# Tuning an antibody against a nuclease domain

Target, a Phage-Barnase-EndoU-ColicinE5/D-RelE like nuclease 3 domain-containing protein: MTSNPNFQEFLREKRAWYKTIGSVHCPILNENVIFNSKGFYHLRYDSFGKARNIKEQSYKLGLLPLVIPVVKNATKIHEYKKQQYSKPLGKYFEIWELREIVGQQKTIVSVVLRRIGNGNITFLSVWKRKDKQTKKTI

Starting antibody Fv: VH: QITLKESGPTLVKPTQTLTLTCTFSGFSLDYYLLAVSWIRQPPGKALEWLASINENGGVAYNPSLKSRLTVTKDTSKNQVVLTMTNMDPVDTATYYCARRLDYYVDYWGQGTLVTVSS VL: DIQMTQSPSSLSTSVGDRVTITCRASQDTGDFLAWYQQKPGKAPKLLIYDASNRESGVASRFSGSGSGTDFTFTISSLQPEDVATYFCQQPRHEAATFGQGTKLEIK

Structure prediction before any mutation:
Amino acid sequence: MTSNPNFQEFLREKRAWYKTIGSVHCPILNENVIFNSKGFYHLRYDSFGKARNIKEQSYKLGLLPLVIPVVKNATKIHEYKKQQYSKPLGKYFEIWELREIVGQQKTIVSVVLRRIGNGNITFLSVWKRKDKQTKKTI
Amino acid sequence: QITLKESGPTLVKPTQTLTLTCTFSGFSLDYYLLAVSWIRQPPGKALEWLASINENGGVAYNPSLKSRLTVTKDTSKNQVVLTMTNMDPVDTATYYCARRLDYYVDYWGQGTLVTVSS
Amino acid sequence: DIQMTQSPSSLSTSVGDRVTITCRASQDTGDFLAWYQQKPGKAPKLLIYDASNRESGVASRFSGSGSGTDFTFTISSLQPEDVATYFCQQPRHEAATFGQGTKLEIK
């Protein structure tokens, strides 16, 4: 439940930690990645503003500490997509998936970054590969 | 260029159902992160968000109006349709179709005034 | 449901003056807040998104600040073409809500 005290305490902790990040330099992109409140919101809500279930929120929030090492240490871009959102104006969404192996269990963690038009590169989402089924949750 | 245009009746009687169509061009509602929103503005009053529909056909409705609203889309025609039941004179407003990008509206239609009067 | 309280409801001031408009959200919205300009008979235009980011093509005299529940919109030096109604908006929690607006006029 969204009012569960254990979840609310977990959420408060993760929000406070997230606010300390600001930006992280990504060597493979030669760009800074911005960790704004929209990135945190998207871990809890989809791009439409509909709340994710608590299990999915807890999963994504729990992966937050692994995002920074992936951004700092990725040596290749696992996936890049360019989606045209304004054909007459030539404007695009750019989406990068960065991927890095973490821990002794060699868990693969994916981090998705986004740029809208000429804006900043911002953090969008995170997941583990072995938790990935048949579709990505962006 | 990106355009959205609202079409439908401009006069509706109380209790009737309003159906408005949004026809848009310059983008497709099959790209991630885009949505089409319906927003209304009673004369001289604040904007009120009604509903949004995304590329997957998911819809979010204003909770205070949810029982009266239905939004559907026809992606092949670049159209979104709003249906609002049990119209009342307080529903008199300019109805806007708008493009929502990353939570905010970046393109608005010109709007269509709908008057609810017996 | 998040309610937006905007003040003042109207403001009359002179060309060149600094204009300040505020919005208060009933719940913490982080930096999720937009400001729109609506000229008479026209659809709104987005000026500021994410509390402080100016939309492309928007004049530098327009700015926004704040986070959490208290937000401020500023016109540093009022111009004649800035006569309009200004709205804040929060887009969170499946129910985007708009402030009631501030009608700005020139004396």
């Amino acid at each position: 439940m969204t009012s569960n005290p254990n979840f609310q305490e977990f959420l408060r902790e993760k929000r406070a930690w997230y606010k300390t990040i600001g930006s992280v330099h990504c060597p493979i992109l030669n760009e800074n990645v911005i960790f704004n409140s929209k990135g945190f919101y998207h871990l809890r809500y989809d791009s439409f503003g509909k709340a994710r279930n608590i299990k999915e929120q807890s999963y994504k929030l729990g992966l937050l500490p692994l995002v920074i090492p992936v951004v700092k240490n990725a040596t290749k871009i696992h996936e890049y997509k360019k989606q045209q959102y304004s054909k007459p104006l030539g404007k695009y969404f750019e989406i990068w998936e960065l991927r890095e192996i973490v821990g002794q269990q060699k868990t693969i963690v994916s981090v998705v970054l986004r740029r809208i038009g000429n804006g900043n590169i911002t953090f969008l989402s995170v997941w583990k590969r072995k938790d990935k089924q048949t579709k990505k949750t962006i | 260029q990106i355009t959205l245009k609202e079409s439908g009746p401009t006069l509706v009687k109380p209790t009737q159902t309003l159906t408005l169509t949004c026809t848009f061009s310059g983008f497709s509602l099959d790209y991630y992160l885009l949505a089409v929103s319906w927003i209304r503005q009673p004369p001289g009053k604040a904007l009120e968000w009604l509903a949004s529909i995304n590329e997957n056909g998911g819809v979010a409705y204003n909770p205070s109006l949810k029982s009266r609203l239905t939004v559907t889309k026809d992606t092949s025609k670049n159209q979104v349709v709003l249906t609002m039941t049990n119209m009342d004179p307080v529903d008199t407003a300019t109805y806007y179709c708008a493009r929502r990008l990353d939570y905010y509206v970046d393109y608005w239609g010109q709007g269509t005034l709908v008057t609810v009067s017996s | 449901d998040i309610q937006m309280t905007q003040s003042p409801s109207s403001l009359s001031t002179s060309v060149g003056d600094r204009v300040t408009i505020t919005c208060r959200a009933s719940q913490d919205t982080g930096d999720f807040l937009a400001w729109y300009q609506q000229k008479p008979g026209k659809a709104p235009k987005l000026l500021i998104y994410d509390a402080s980011n100016r939309e492309s093509g928007v004049a530098s005299r327009f700015s926004g600040s704040g986070s959490g529940t208290d937000f401020t919109f500023t016109i540093s030096s009022l111009q004649p073409e800035d006569v309009a109604t200004y709205f804040c908006q929060q887009p969170r929690h499946e129910a985007a809500t708009f402030g009631q607006g501030t009608k700005l006029e020139i004396k």

The target site includes helical Lys38 and Tyr41, a loop around Phe48, and strands carrying Tyr85, Phe93 and Arg114. Numbering is sequential along each chain. Antibody residues are marked heavy-chain or light-chain, and unmarked residues are the target's.

All structures and binding outcomes are computed predictions, not measurements. Each variant is made from and compared with the current lead, the best design so far.

## The CDR3 loops and their neighbours

Heavy-chain Tyr103 rests against Lys38, Tyr41 and Ser47. Is aspartate in its place enhancing, neutral or detrimental?

Prediction: Detrimental. Aspartate forms a salt bridge with Lys38, which apparently cannot make up for the ring's lost packing.

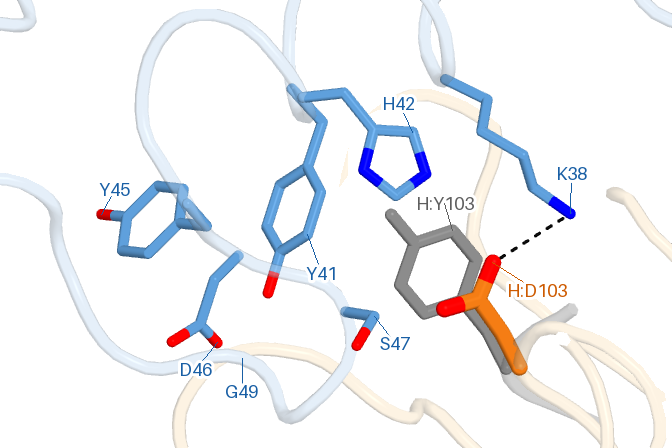
Aspartate (orange) in place of heavy-chain Tyr103 (gray), with target Lys38, Tyr41 and Ser47 (blue). Only one of the repeated predictions is pictured each time, with dashes for its possible hydrogen bonds; the text goes by what most predictions agree on, which may be fewer bonds.

Light-chain Ala96 has no lasting target contact. How would you characterise tryptophan in its place?

Prediction: Favourable; binding improves, and this becomes the current lead. Tryptophan makes no stable contact either, so the contacts leave the gain unexplained.

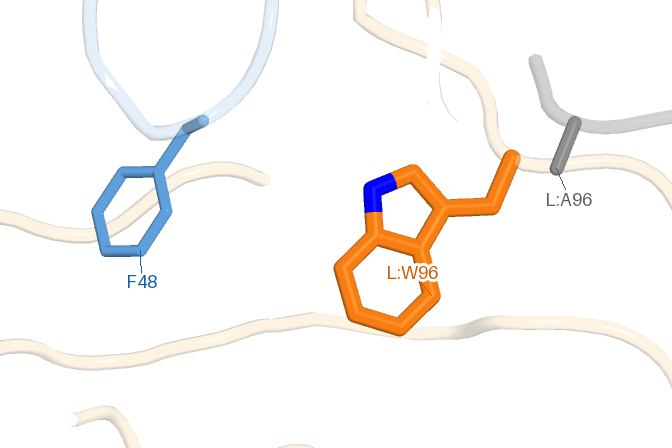
Tryptophan in place of light-chain Ala96, with Phe48.

Heavy-chain Arg99 hydrogen-bonds to Tyr85's backbone, light-chain Glu94 meets Gly49 and Lys50, and heavy-chain Asn56 has no regular partner. On a budget for improvements only, does a variant with aspartate in place of the first two and histidine in place of the third qualify?

Prediction: It doesn't; binding falls sharply. Histidine reaches Lys135, but the pose shifts and both aspartates lose their predecessors' hydrogen bonds, a plausible cause.

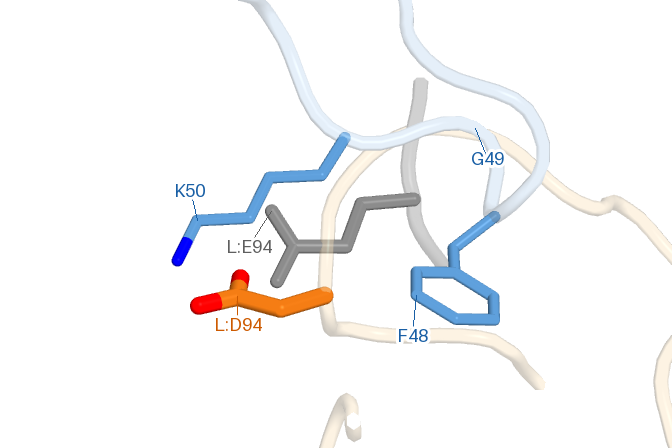
Aspartate in place of light-chain Glu94, with Gly49 and Lys50.

Is phenylalanine in place of heavy-chain Tyr103, now against Lys38 and Tyr41, favourable or unfavourable?

Prediction: Unfavourable. The ring keeps both partners, so the contacts do not show why removing the hydroxyl hurts here.

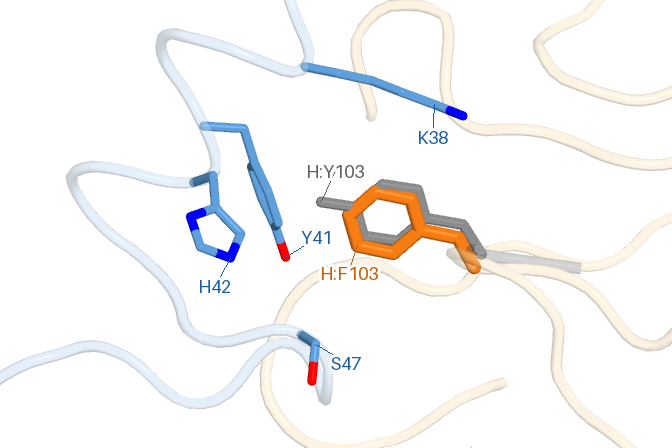
Phenylalanine in place of heavy-chain Tyr103, with Lys38 and Tyr41.

## Around Phe48 and the target helix

Heavy-chain Ser52 lies against Phe48, and light-chain Ser56 grazes Leu89 and Lys91. What do leucine and glutamate in their respective places do?

Prediction: They impair binding, although leucine retains Phe48 and glutamate forms a salt bridge with Lys91. Leucine may be too bulky, but neither replacement is tested alone.

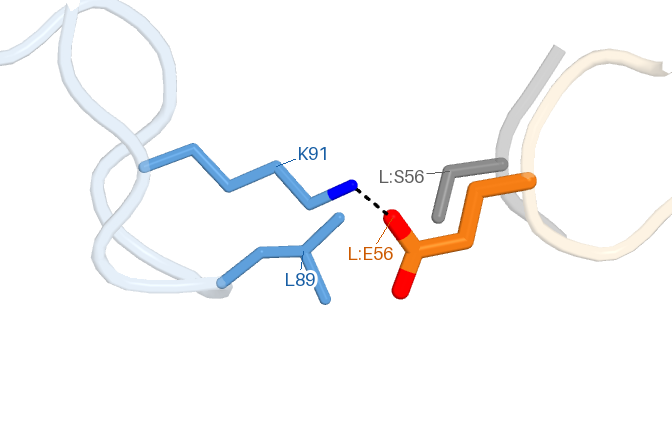
Glutamate in place of light-chain Ser56, with Leu89 and Lys91.

Heavy-chain Asp30 has no stable contact, heavy-chain Tyr107 brushes Ser86, and light-chain Asp50 forms a salt bridge with Lys38. How would you classify proline, leucine and glycine in their respective places?

Prediction: Strongly detrimental. None of the new residues holds the target, and light-chain contacts with Ser37 disappear. The missing Lys38 bridge probably contributes.

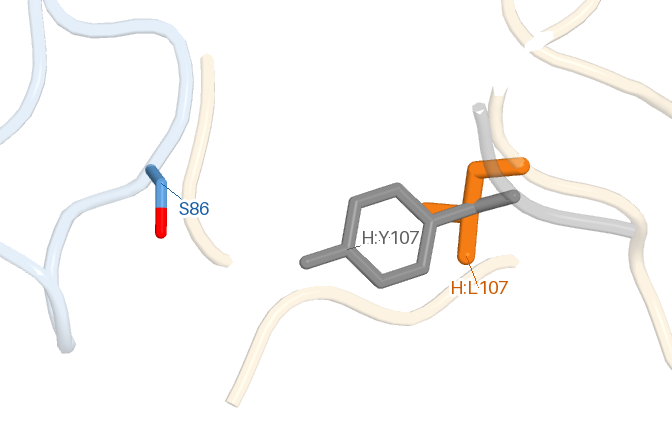
Leucine in place of heavy-chain Tyr107, with Ser86.

Heavy-chain Gly58 skims Phe48, light-chain Trp96 has no firm partner, and light-chain Arg92 leans on Tyr41. What is the effect of aspartate in place of the first two and leucine in place of the third?

Prediction: Favourable; all three enter the current lead. Leucine keeps Tyr41, the aspartates make little or no contact, and the heavy chain gains packing against Leu124, Lys38 and Ser47. A more negative binder may suit this lysine-rich site.

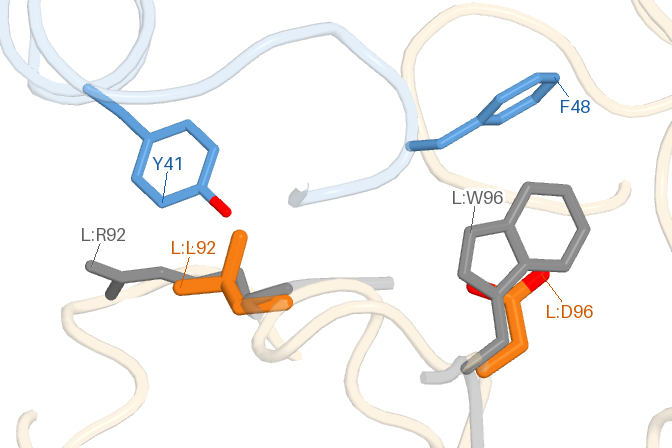
Leucine and aspartate in place of light-chain Arg92 and Trp96, with Tyr41 and Phe48.

## The heavy-chain loops

Heavy-chain Tyr32 contacts Gln83, Phe93, Ile95, Leu124 and Ile138. Heavy-chain Arg100 meets Phe48 and bonds to Ser47's backbone, while light-chain Glu94 meets Gly49 and Lys50. Do leucine, lysine and serine in their respective places earn a share of the budget?

Prediction: They don't; binding goes down. Serine preserves the old contacts, but leucine gives up Phe93 and Leu124, and lysine disengages. Either loss could be responsible.

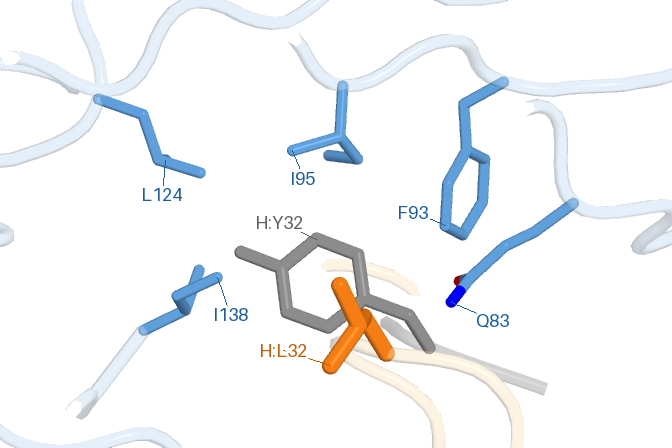
Leucine in place of heavy-chain Tyr32, with Phe93, Ile95 and Leu124.

Heavy-chain Gly26 shares a backbone hydrogen bond with Lys87, light-chain Gln27 has no lasting contact, and heavy-chain Arg99 bonds to Tyr85 and Ser86. Is serine in place of the first two, with lysine in place of the third, favourable or unfavourable?

Prediction: Unfavourable. Those bonds vanish, and lysine only grazes Tyr85. Charge alone seems unable to reproduce arginine's hydrogen bonding.

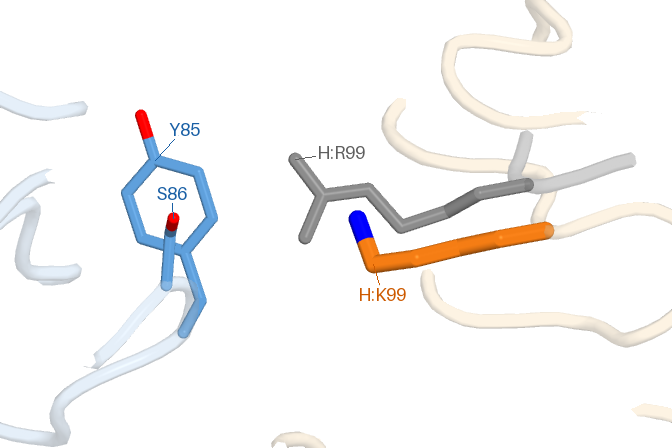
Lysine in place of heavy-chain Arg99, with Tyr85 and Ser86.

Heavy-chain Leu33 touches Phe93 and Ile116, and heavy-chain Asp102 forms salt bridges with Lys38 and Arg114. What does phenylalanine in place of each do?

Prediction: It greatly impairs binding. Both rings reach Phe93 and its neighbours, but the salt bridges are gone, which probably outweighs the new packing.

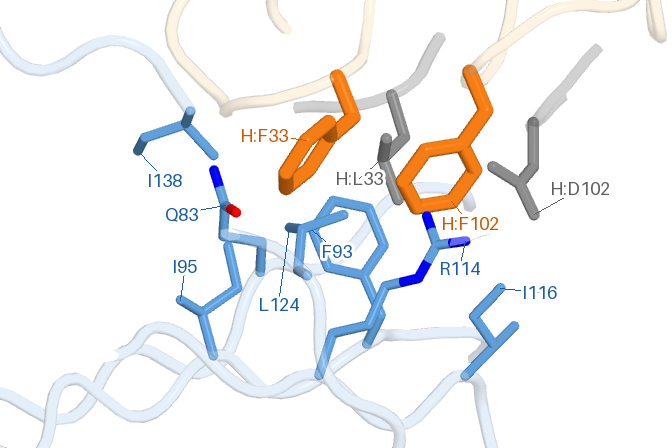
Phenylalanine in place of heavy-chain Leu33 and Asp102, with Phe93 and Arg114.

Heavy-chain Ile53 only brushes Phe48. Is lysine in its place enhancing, neutral or detrimental?

Prediction: Detrimental. Lysine is just as peripheral, and heavy-chain Tyr32 loses Leu124, suggesting an indirect effect on loop positioning.

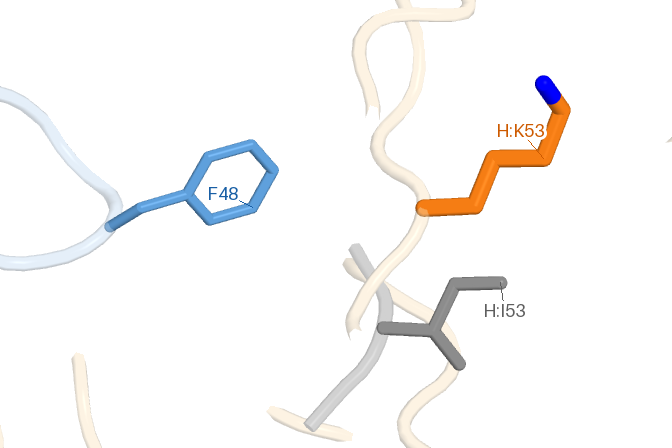
Lysine in place of heavy-chain Ile53, with Phe48.

## CDR-H1 and CDR-L3

Heavy-chain Tyr31 bonds to Gln84's backbone and lies against Tyr85, while light-chain Pro91 skims Phe48. How would you characterise glutamate and tryptophan in their respective places?

Prediction: Very unfavourable; binding suffers badly. No reliable bound arrangement emerges, so contacts cannot identify the cause.

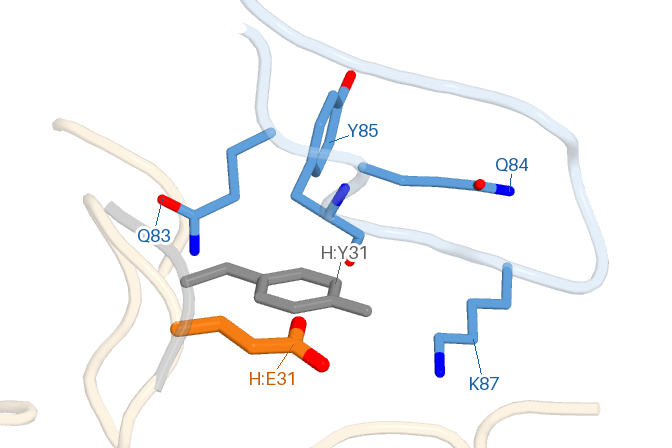
Glutamate in place of heavy-chain Tyr31, with Gln84 and Tyr85.

Heavy-chain Ala35 touches Phe48, and light-chain His93 scarcely reaches Tyr41 and Gly49. Do leucine and glutamate in their respective places qualify as an improvement?

Prediction: They qualify; binding goes up, and both join the current lead. Leucine stays against Phe48. Glutamate lies against Tyr45, hydrogen-bonds to it, and shares a backbone bond with Gly49. Heavy-chain Asp30 also gains a salt bridge with Lys81, so the benefit may be spread across the interface.

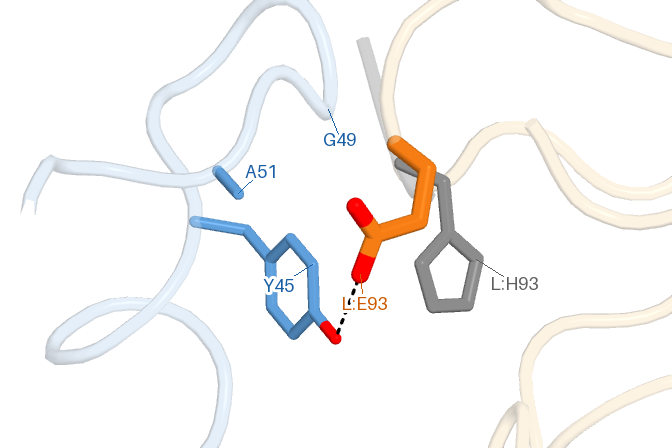
Glutamate in place of light-chain His93, with Tyr45 and Gly49, the old binder overlaid on the new pose.

## Aromatic and acidic side chains

Heavy-chain Tyr103 now touches Lys38, Ser47 and Gly49 and bonds to Asp46's backbone. Is phenylalanine in its place favourable or unfavourable in this setting?

Prediction: Neither; it looks neutral, and the current lead stays. The bond goes but the packing remains, and new heavy-chain contacts with Gln83 and Lys50 may compensate.

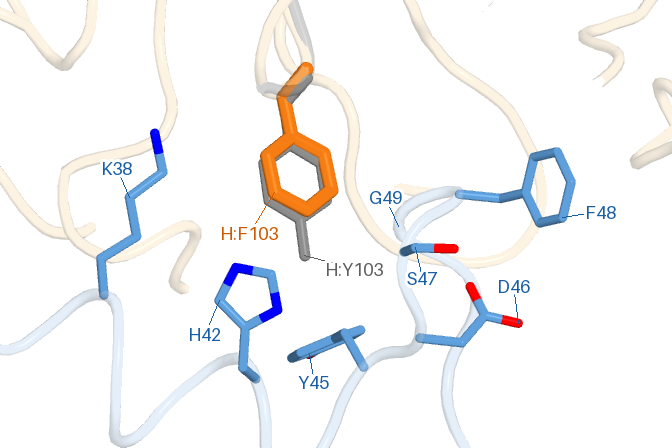
Phenylalanine in place of heavy-chain Tyr103, with Lys38, Asp46 and Ser47.

Heavy-chain Tyr31 now touches and hydrogen-bonds to Ile138, and heavy-chain Asp102 pairs with Lys38 and Arg114. What do phenylalanine and glutamate in their respective places do?

Prediction: They severely impair binding. Glutamate keeps the salt bridges, but phenylalanine moves to Gln83, Tyr85 and Phe93, and heavy-chain Asp30 loses Lys81. The longer acid, the relocated ring or both may disturb the fit.

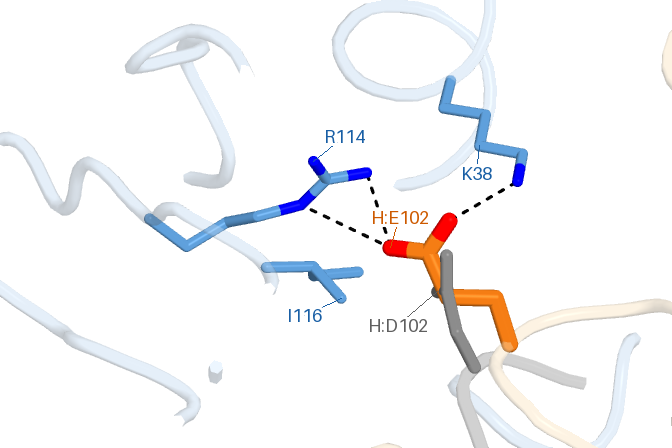
Glutamate in place of heavy-chain Asp102, with Lys38, Arg114 and Ile116.

How would you classify phenylalanine alone in place of heavy-chain Tyr31, the partner of Ile138?

Prediction: Neutral, so the current lead stays. The pose shifts, and the ring settles among Lys81, Lys82, Gln83, Phe93 and Ile95. This implicates the glutamate in the previous variant's decline, alone or in combination.

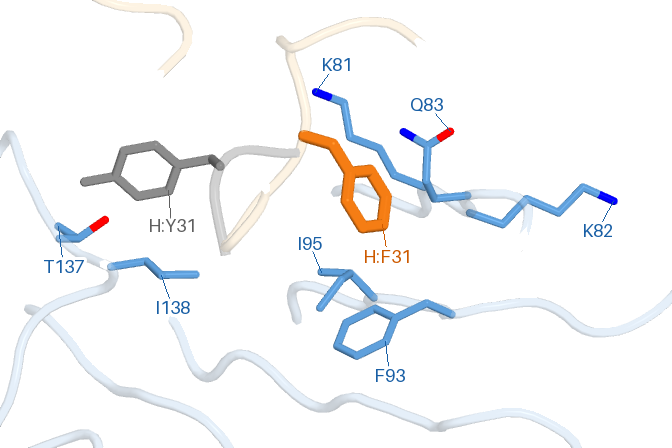
Phenylalanine in place of heavy-chain Tyr31, with Lys81, Phe93 and Ile138.

Heavy-chain Asn54 rests on Phe48, which light-chain Asp96 grazes, and heavy-chain Tyr103 spans Lys38 and the Asp46 loop. What is the effect of aspartate, tryptophan and phenylalanine in their respective places?

Prediction: Very unfavourable; binding drops steeply. The Phe48 contacts persist, but the pose changes, phenylalanine leaves the loop for Tyr41 and His42, and heavy-chain Asp30 loses Lys81. This rearrangement may be the cause, though no single replacement can be blamed.

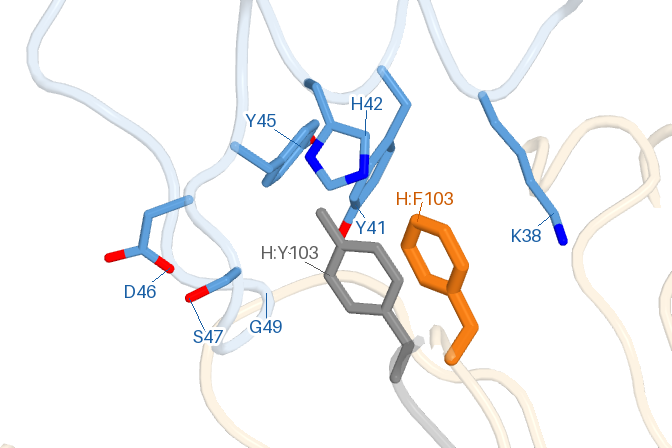
Phenylalanine in place of heavy-chain Tyr103, with Lys38, Tyr41 and His42.

## The whole interface

The best design, predicted to bind far better than the start: VH: QITLKESGPTLVKPTQTLTLTCTFSGFSLDYYLLLVSWIRQPPGKALEWLASINENGDVAYNPSLKSRLTVTKDTSKNQVVLTMTNMDPVDTATYYCARRLDYYVDYWGQGTLVTVSS VL: DIQMTQSPSSLSTSVGDRVTITCRASQDTGDFLAWYQQKPGKAPKLLIYDASNRESGVASRFSGSGSGTDFTFTISSLQPEDVATYFCQQPLEEADTFGQGTKLEIK

It carries leucine in place of heavy-chain Ala35 and light-chain Arg92, aspartate in place of heavy-chain Gly58 and light-chain Ala96, and glutamate in place of light-chain His93.

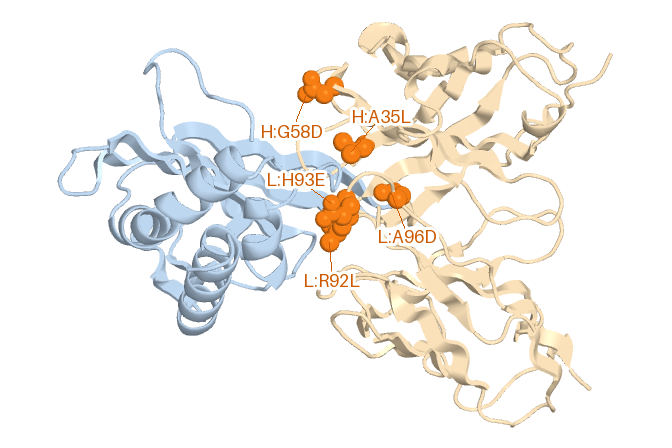
The final complex, with the target pale blue, the binder pale orange and side chains that differ from the start as orange spheres.

What does this target want from a binder?

The predictions favour acids facing its positive charges: heavy-chain Asp102 at Lys38 and Arg114, light-chain Asp50 at Lys38, and heavy-chain Asp30 at Lys81. They favour arginine at heavy-chain 99 and 100 for bonding to the target's backbone, and an aromatic ring at heavy-chain 103, with tyrosine the safer choice. Heavy-chain Tyr32, Leu33 and Leu34 cover the hydrophobic strand surface, heavy-chain Leu35 meets Phe48, and light-chain Leu92 and Glu93 engage Tyr41 and Tyr45.

They disfavour variants that lengthen or remove the acid at heavy-chain 102, exchange those arginines for lysine, or put lysine at heavy-chain 53, although most of this evidence comes from combined replacements. A new salt bridge does not ensure better predicted binding, particularly when it costs an aromatic ring's packing.